# Nanobody variants against a DUF1508 domain-containing protein

The target was a DUF1508 domain-containing protein from Bacteroidota.

Target sequence: MAKYVMTKTSDNEFRWVLKAGNGEPLLTSETFTTKQNCRASIESSKKNLGDDSFKKLDSVRHQPYFTQVAGNHQPLATSEMYASAQSRDNGIESVRKNAPDAQIEDLT

Starting nanobody, numbered sequentially along the chain: QLQLVESGGGLVQAGGSMRLSCAASGTIEHYTLGWHRQAPGKQRELVAKIFETSPSYDDSVKGRFTISRDNTKNTVYLQMNSLKVEDTAVYYCAANALFNPDLMYWGQGTQVTVSS

A model of the two together, with the target as the first chain:
Amino acid sequence: MAKYVMTKTSDNEFRWVLKAGNGEPLLTSETFTTKQNCRASIESSKKNLGDDSFKKLDSVRHQPYFTQVAGNHQPLATSEMYASAQSRDNGIESVRKNAPDAQIEDLT
Amino acid sequence: QLQLVESGGGLVQAGGSMRLSCAASGTIEHYTLGWHRQAPGKQRELVAKIFETSPSYDDSVKGRFTISRDNTKNTVYLQMNSLKVEDTAVYYCAANALFNPDLMYWGQGTQVTVSS
């Protein structure tokens, strides 16, 4: 079962990682100064699943990846790097499939 | 291991401008990048950070400082305008790994001194 895992960074901020049921990380968020803002970001991630919510990118080293963006086009989260555009596109579909019902695991 | 080296610090008159640079030994695309500062006798504080294309700033520097990144050069910048004596501090570049939440790298710091 996929989950949003919320943790505290070493500089005492909060962030989440969306993990697939097999534990693969799909998305990681920016950091937030409060847990409340981190939880609000999770809710935004669950809402922003349309075709215009994902920006397909390539790293400087030509590794495909993507970001999830909010309605104001601000980046919410970024993916891991993928070996191919196809595996990156599969990652986007995995987010769409798993995010709506994913539970929050609070490890803060 | 990511190494970060700051440059561009020094002495500047109040009201002046200065640009700090931070050169990374590897790709910065896997990190949230930031600038922190530590004034004498004070705790280190976050000044600015950038997640992908989205910057955020401490209230004390909003409108005066601009963080930016150049992923092709593995460099992050802090443009500091309208400098005040209270901006005097050692400025540190920082990188927080996106998928390893406990992993954060720090530069050695560069001194910024703002004289009246």

All structures, and all gains, losses and unchanged outcomes, were estimated by computation rather than measured.

## Design 1: Histidine in place of Phe51

The starting nanobody served as the template, meaning the best design so far. Its Phe51, in CDR2, lay against target residues Ser29, Glu30 and Pro75 through Thr78. With histidine here, the nanobody was predicted to bind more weakly. No reliable pose emerged, but the smaller, more polar ring probably covered this patch less well.

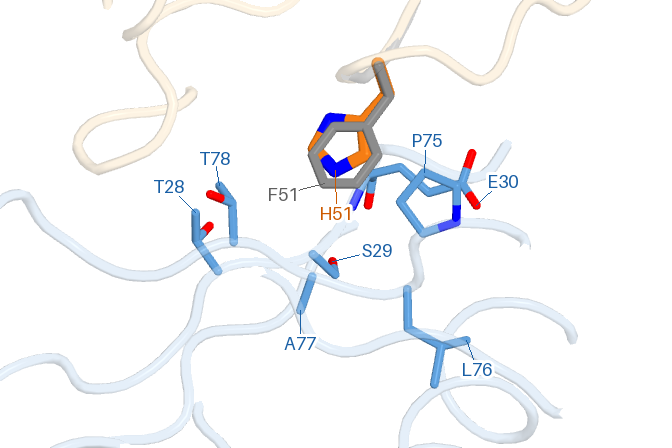
Histidine (orange) in place of Phe51 (gray), overlaid on the template's pose, with target residues including Ser29, Glu30 and Pro75 in blue. Each close-up shows one of several predicted models, with close polar atoms joined by dashes; the text counts only contacts that most of the models share.

## Design 2: Glutamine in place of Phe51

Glutamine replaced the same phenylalanine, which spanned the target segments around Glu30 and Pro75. The modelled interaction became much weaker, and the nanobody could not be placed with confidence. A flexible, polar amide was presumably a poor substitute for a flat, nonpolar ring.

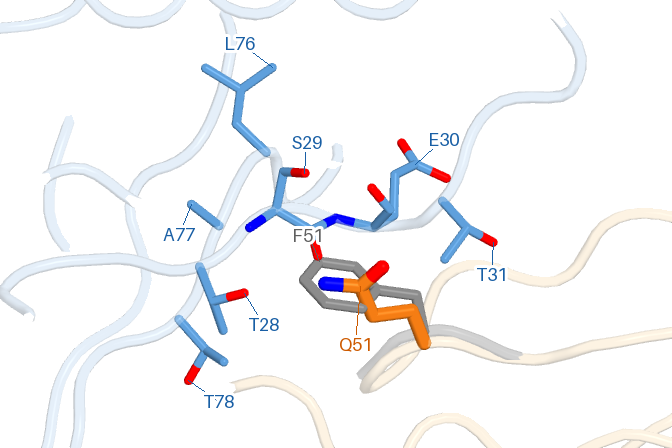
Glutamine in place of Phe51, overlaid on the template's pose near target Ser29, Glu30 and Ala77.

## Design 3: Arginine in place of Thr27

The nanobody's Thr27, in CDR1, had no lasting contact with the target. Arginine here made the design far less likely to bind, by the model. Its pose was uncertain, and the contacts offered no explanation for the loss.

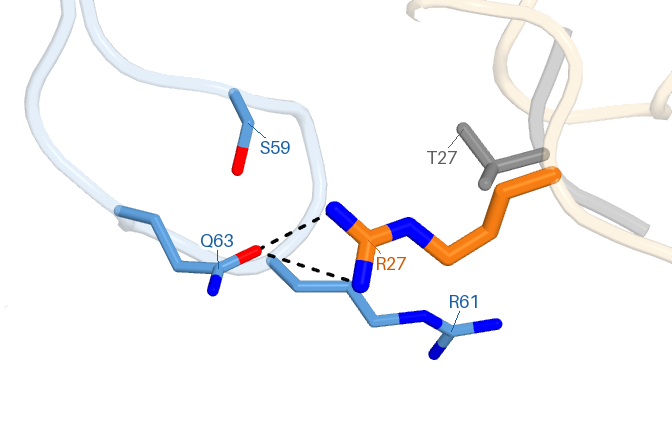
Arginine in place of Thr27, with target Ser59, Arg61 and Gln63.

## Design 4: Lysine in place of Phe51

Lysine put a positive charge where Phe51 had touched the target's Glu30 and neighbouring uncharged residues. The mutation was predicted to be very harmful and gave no dependable pose. Any attraction to the glutamate apparently failed to repay the loss of the ring.

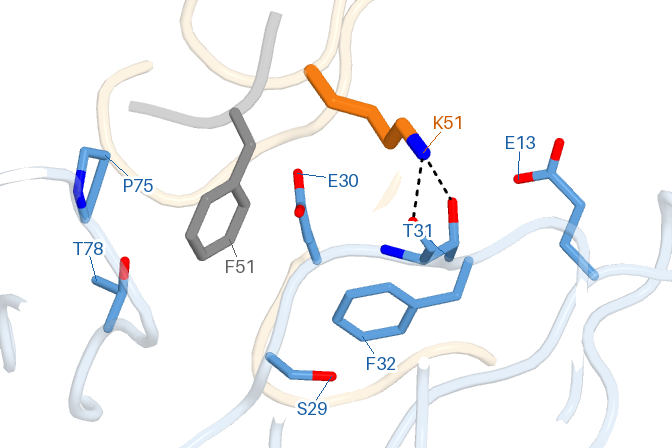
Lysine in place of Phe51, with target Glu13, Glu30 and Pro75.

## Design 5: Proline in place of Phe51

Proline removed the aromatic group that reached the target's Ser29, Glu30 and Pro75 through Thr78. This was predicted to weaken binding greatly, and the model found no convincing arrangement. Proline has little reach and restricts the backbone, so it may have both emptied the patch and distorted CDR2.

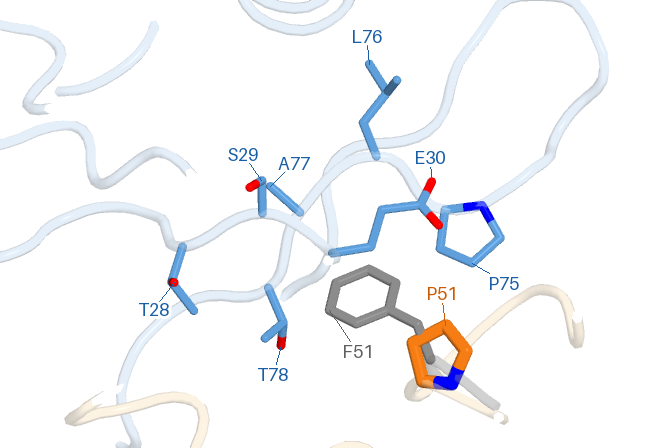
Proline in place of Phe51, overlaid on the template's pose near target Ser29, Pro75 and Ala77.

## Design 6: Arginine in place of Phe51

Arginine brought a flat, charged group to the site Phe51 occupied between the target's Glu30 and Ala77. The design was predicted to bind much more weakly, with no trustworthy pose. Flatness alone seemed insufficient, and the starting nanobody remained the template.

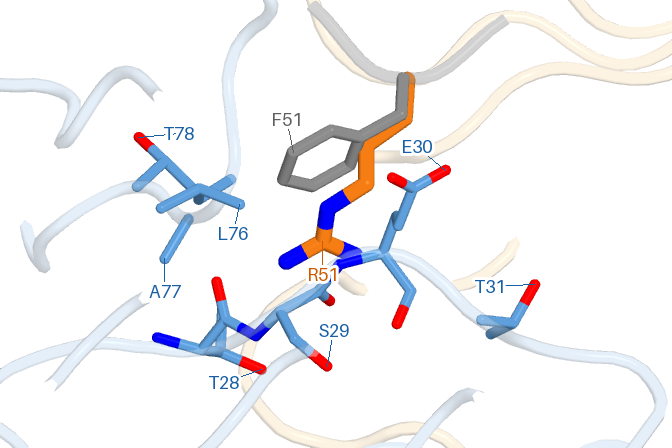
Arginine in place of Phe51, overlaid on the template's pose near target Glu30, Leu76 and Ala77.

## Design 7: Phenylalanine in place of His30

In CDR1, the nanobody's His30 touched only the target's Met81. Phenylalanine was predicted to strengthen binding, and this design became the template.

The new ring kept that contact and also reached target Ser59, Tyr65 and Thr78, suggesting that a nonpolar ring better suited the surface around the methionine and tyrosine. Elsewhere, the nanobody's Asp102 gained a hydrogen bond to the backbone of target Ser10, while its Phe51, Glu52 and Leu98 gave up some contacts.

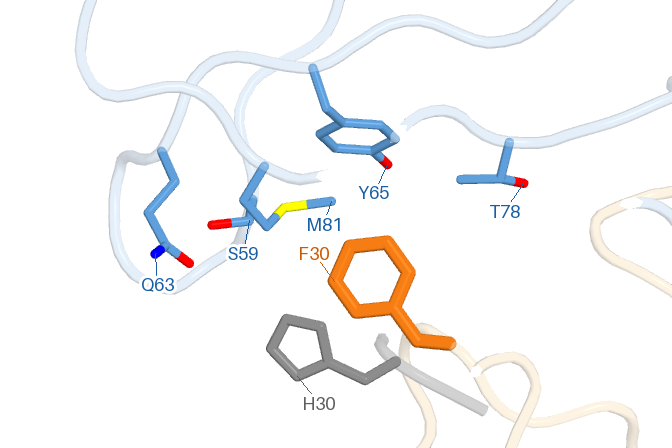
Phenylalanine in place of His30, with target Ser59, Tyr65, Thr78 and Met81.

## Design 8: Phenylalanine in place of Ser54

Ser54, in CDR2, formed a hydrogen bond with the target's Gln74 and rested against its Pro75. With phenylalanine, the modelled interaction grew far weaker. No pose was secure enough to interpret, although a bulky side chain unable to form that hydrogen bond plausibly fitted this polar spot poorly.

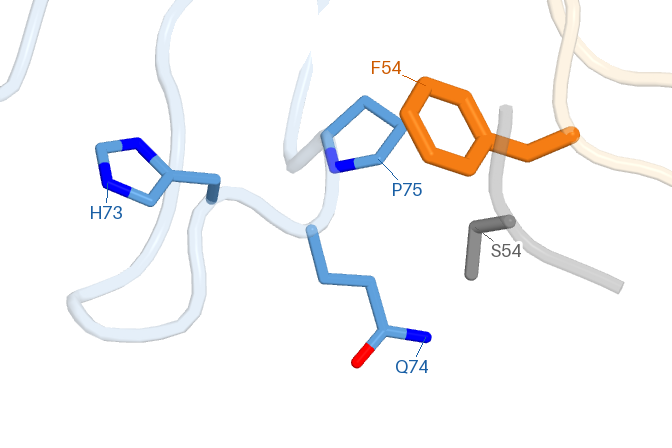
Phenylalanine in place of Ser54, with target His73, Gln74 and Pro75.

## Design 9: Alanine in place of Lys49

Lys49, in CDR2, made a salt bridge with target Glu13 and hydrogen bonds to the side chain and backbone of target Thr31. Shortening it to alanine was predicted to be very harmful and left the pose unresolved. The likely reason was that a methyl group could supply none of those polar interactions.

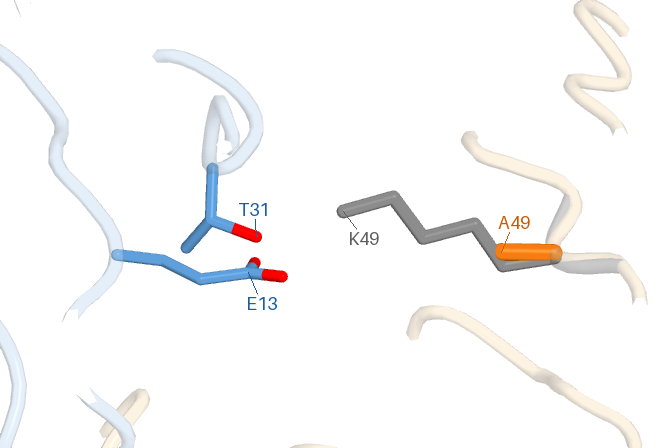
Alanine in place of Lys49, overlaid on the template's pose near target Glu13 and Thr31.

## Design 10: Tryptophan in place of Glu52

In the template, Glu52 of CDR2 leaned on the target's Pro75. Tryptophan made the nanobody less likely to bind, by the model.

The indole touched target Tyr65 and Thr78 as well as Pro75. In CDR3, Phe99 gained contact with target Glu80, while Leu98 lost target Thr28 and Thr78. The large ring may have been awkward to accommodate despite its wider reach.

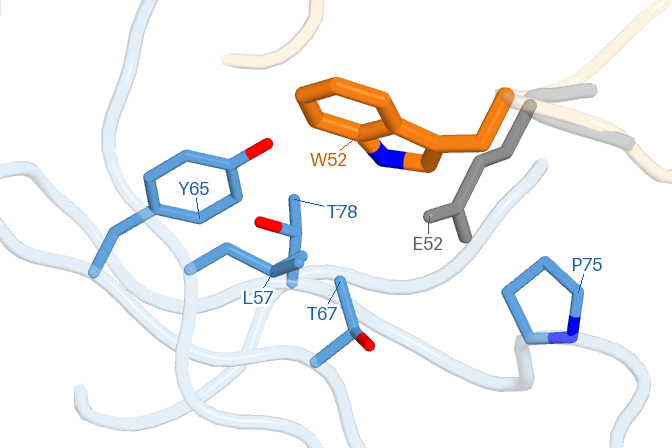
Tryptophan in place of Glu52, with target Tyr65, Pro75 and Thr78.

## Design 11: Leucine in place of Glu52

Leucine replaced the same glutamate beside target Pro75, removing the charge with little change in size. This design was predicted to bind much more tightly and became the template, carrying Phe30 and Leu52.

Leucine still touched Pro75. The nanobody's Phe99 gained target Thr78 and Glu80, and Leu98 lost the same contacts as in Design 10, so that loss could not by itself explain either outcome. A medium-sized nonpolar side chain probably suited the proline ring while avoiding the cost of stripping water from a carboxylate.

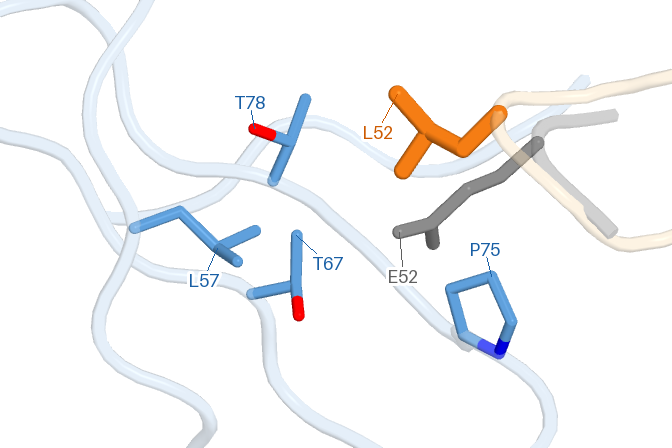
Leucine in place of Glu52, with target Leu57, Thr67, Pro75 and Thr78.

## Design 12: Histidine in place of Ser54

The nanobody's Ser54 now lay against target Gln74 and Pro75, hydrogen bonding to the former. Histidine was predicted to be harmless but no real help, so serine stayed.

The imidazole touched both residues and formed a hydrogen bond to target Glu30 instead. Set beside Design 8, this suggested that a ring was acceptable here if it remained polar.

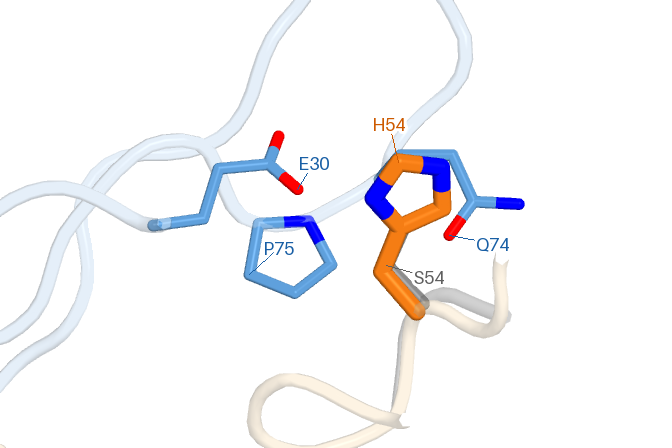
Histidine in place of Ser54, with target Glu30, Gln74 and Pro75.

## Design 13: Glutamine in place of Leu52

Glutamine introduced a neutral, polar group where Leu52 met the target's Pro75. The modelled interaction got weaker, and leucine was retained.

Gln52 kept the proline contact and added a hydrogen bond to target Thr78. The nanobody's Leu98 regained target Thr28 and Thr78, while Phe99 lost the latter. Leucine's advantage therefore seemed to involve its nonpolar surface as well as its lack of charge.

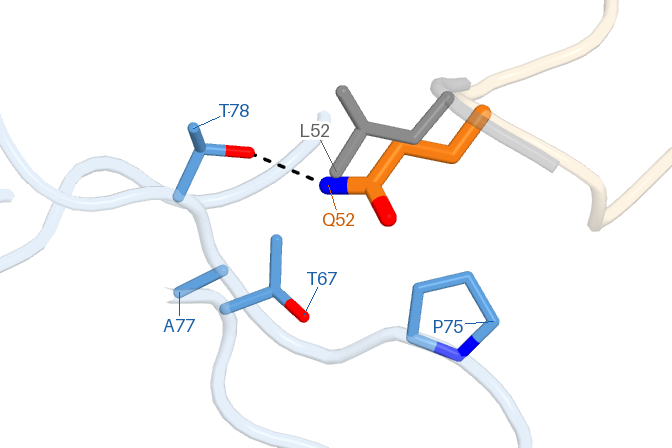
Glutamine in place of Leu52, with target Thr67, Pro75 and Thr78.

## Design 14: Tyrosine in place of Glu29

Glu29, in CDR1, sat against the target's Ser59 and Val60 and formed a hydrogen bond with the Val60 backbone. Tyrosine was predicted to weaken binding sharply.

It touched target Ser59 and Met81 and hydrogen bonded to Tyr65, but no longer engaged Val60. The nanobody's neighbouring Phe30 lost target Ser59 and Tyr65. Losing the backbone bond and disturbing Phe30 probably outweighed new CDR3 contacts with target Arg15 and Pro25.

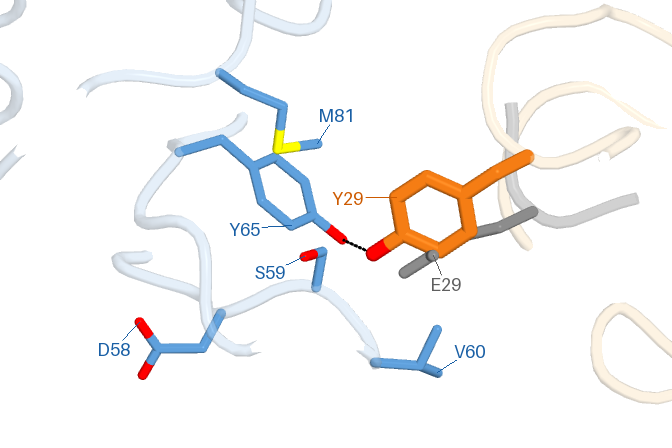
Tyrosine in place of Glu29, with target Ser59, Val60, Tyr65 and Met81.

## Design 15: Arginine in place of Asn96

Asn96, in CDR3, made no consistent contact with the target. Arginine was predicted to be helpful, and it joined Phe30 and Leu52 in the template.

The longer side chain formed salt bridges with target Asp11 and Glu13 and touched Thr31. The nanobody's Lys49 switched its salt bridge from target Glu13 to Glu30 and lost its bond to the Thr31 side chain. The gain likely came from matching this acidic region more fully with positive charge.

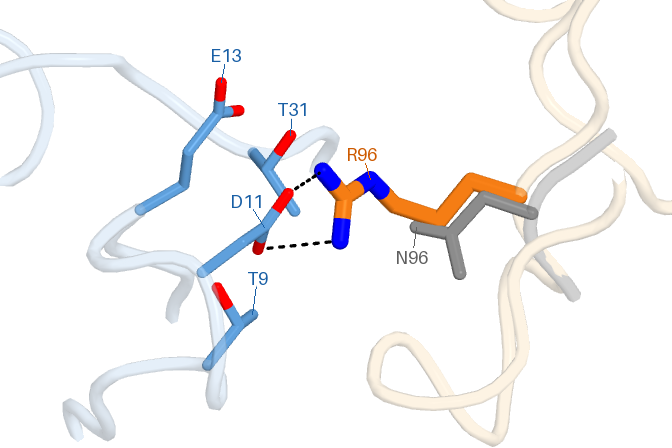
Arginine in place of Asn96, with target Asp11, Glu13 and Thr31.

## Design 16: Arginine in place of Phe51

The mutation from Design 6 was made in the current template, where Phe51 touched target Ser29, Glu30 and Pro75 through Ala77. The result was far less likely to bind, by the model.

This time contacts could be read: arginine lay against target Glu30 and Ala77 and hydrogen bonded to the backbone of Pro75 and Leu76. The nanobody's Leu98 regained some packing, but Leu52 lost target Pro75 and Thr78, and Ser54 no longer rested on target Gln74. The new bonds apparently could not replace the packing across CDR2.

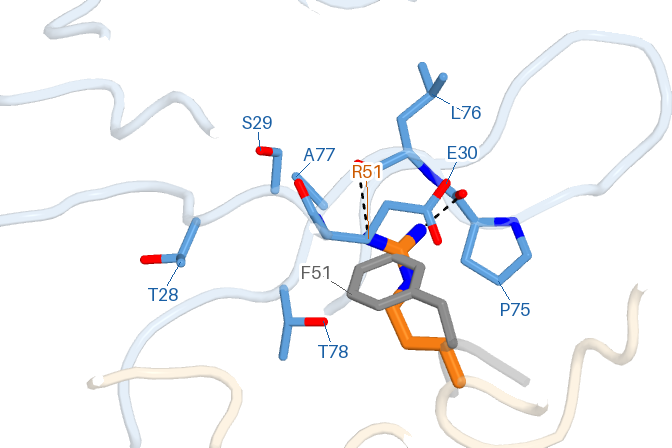
Arginine in place of Phe51, with target Glu30, Pro75, Leu76 and Ala77.

## Design 17: Tyrosine in place of Asp102

Asp102, in CDR3, hydrogen bonded to both the backbone and side chain of target Ser10. With tyrosine, the nanobody was predicted to bind more weakly.

The ring only grazed target Lys8 and Ser10, and, among other shifts, the nanobody's Lys49 returned from target Glu30 to Glu13. The short carboxylate was probably better placed for hydrogen bonding to this loop than the long phenol.

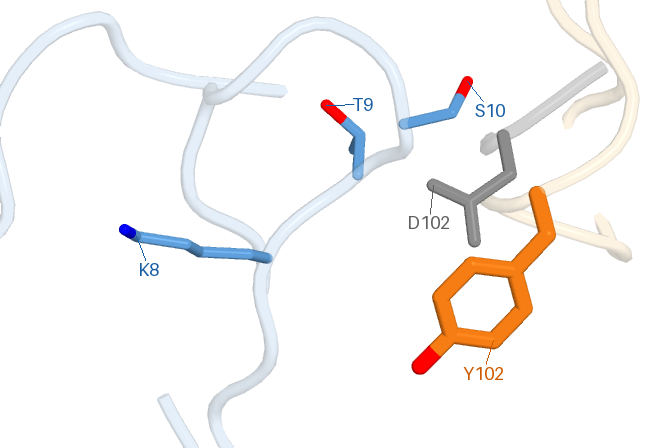
Tyrosine in place of Asp102, with target Lys8, Thr9 and Ser10.

## Design 18: Histidine in place of Lys49

The template's Lys49 formed a salt bridge with target Glu30 and a hydrogen bond to the backbone of target Thr31. Histidine left the modelled interaction about as strong as before, and lysine was kept.

His49 formed a hydrogen bond with Glu30. A polar contact may have sufficed once the nanobody's Arg96 engaged the acidic patch, although the different templates prevented a direct comparison with alanine.

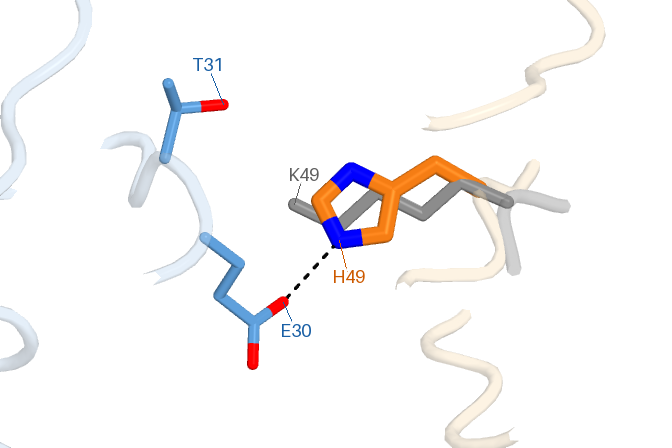
Histidine in place of Lys49, with target Glu30 and Thr31.

## Design 19: Tyrosine in place of Phe51

Tyrosine added a hydroxyl to the ring that lay against target Ser29, Glu30 and Pro75 through Ala77. Predicted binding was essentially unchanged, so the template kept phenylalanine.

Tyr51 preserved most of the packing and added hydrogen bonds to the backbone of target Thr28 and Thr78. Taken together, the variants at this position pointed to a six-membered aromatic ring as the important feature.

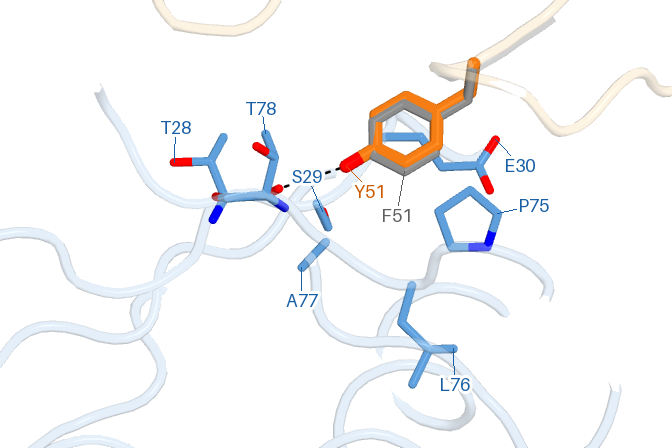
Tyrosine in place of Phe51, with target Thr28, Ser29, Glu30, Pro75 and Thr78.

## The best design and what the target favored

The best design was Design 15, with phenylalanine in place of His30, leucine in place of Glu52 and arginine in place of Asn96. It was predicted to bind much more tightly than the starting nanobody, and its interface was modelled with confidence.

Final sequence: QLQLVESGGGLVQAGGSMRLSCAASGTIEFYTLGWHRQAPGKQRELVAKIFLTSPSYDDSVKGRFTISRDNTKNTVYLQMNSLKVEDTAVYYCAARALFNPDLMYWGQGTQVTVSS

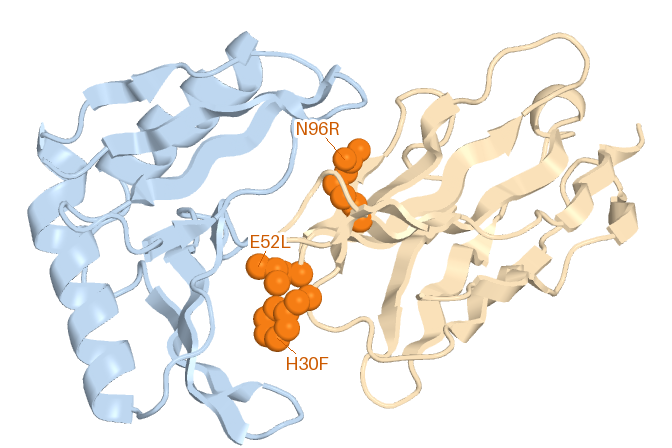
The whole final complex, with the target in pale blue, the nanobody in pale orange and the side chains that differ from the start as orange spheres.

The predictions favored nonpolar packing along the target's stretch from Pro75 to Met81. On the nanobody, this meant phenylalanine or tyrosine at position 51, a medium-sized hydrophobic residue such as leucine at 52, and phenylalanine at 30. Phe99 also lay on this stretch and Pro101 met target Thr9 and Arg15, but neither was varied.

Around that packing, the predictions favored matched polar groups: arginine at nanobody position 96 for target Asp11 and Glu13, lysine or histidine at 49 for target Glu30, and serine or histidine at 54. They also favored keeping the nanobody's Glu29 and Asp102, which hydrogen bonded to the target's backbone.

By the model, the changes to avoid were removing the six-membered ring at 51, placing polar or very large residues at 52, shortening 49 to alanine, and introducing arginine at 27, tyrosine at 29 or 102, or phenylalanine at 54. Extra contacts alone did not ensure tighter predicted binding; each gain came with a side chain whose size and polarity appeared to suit the surface it faced.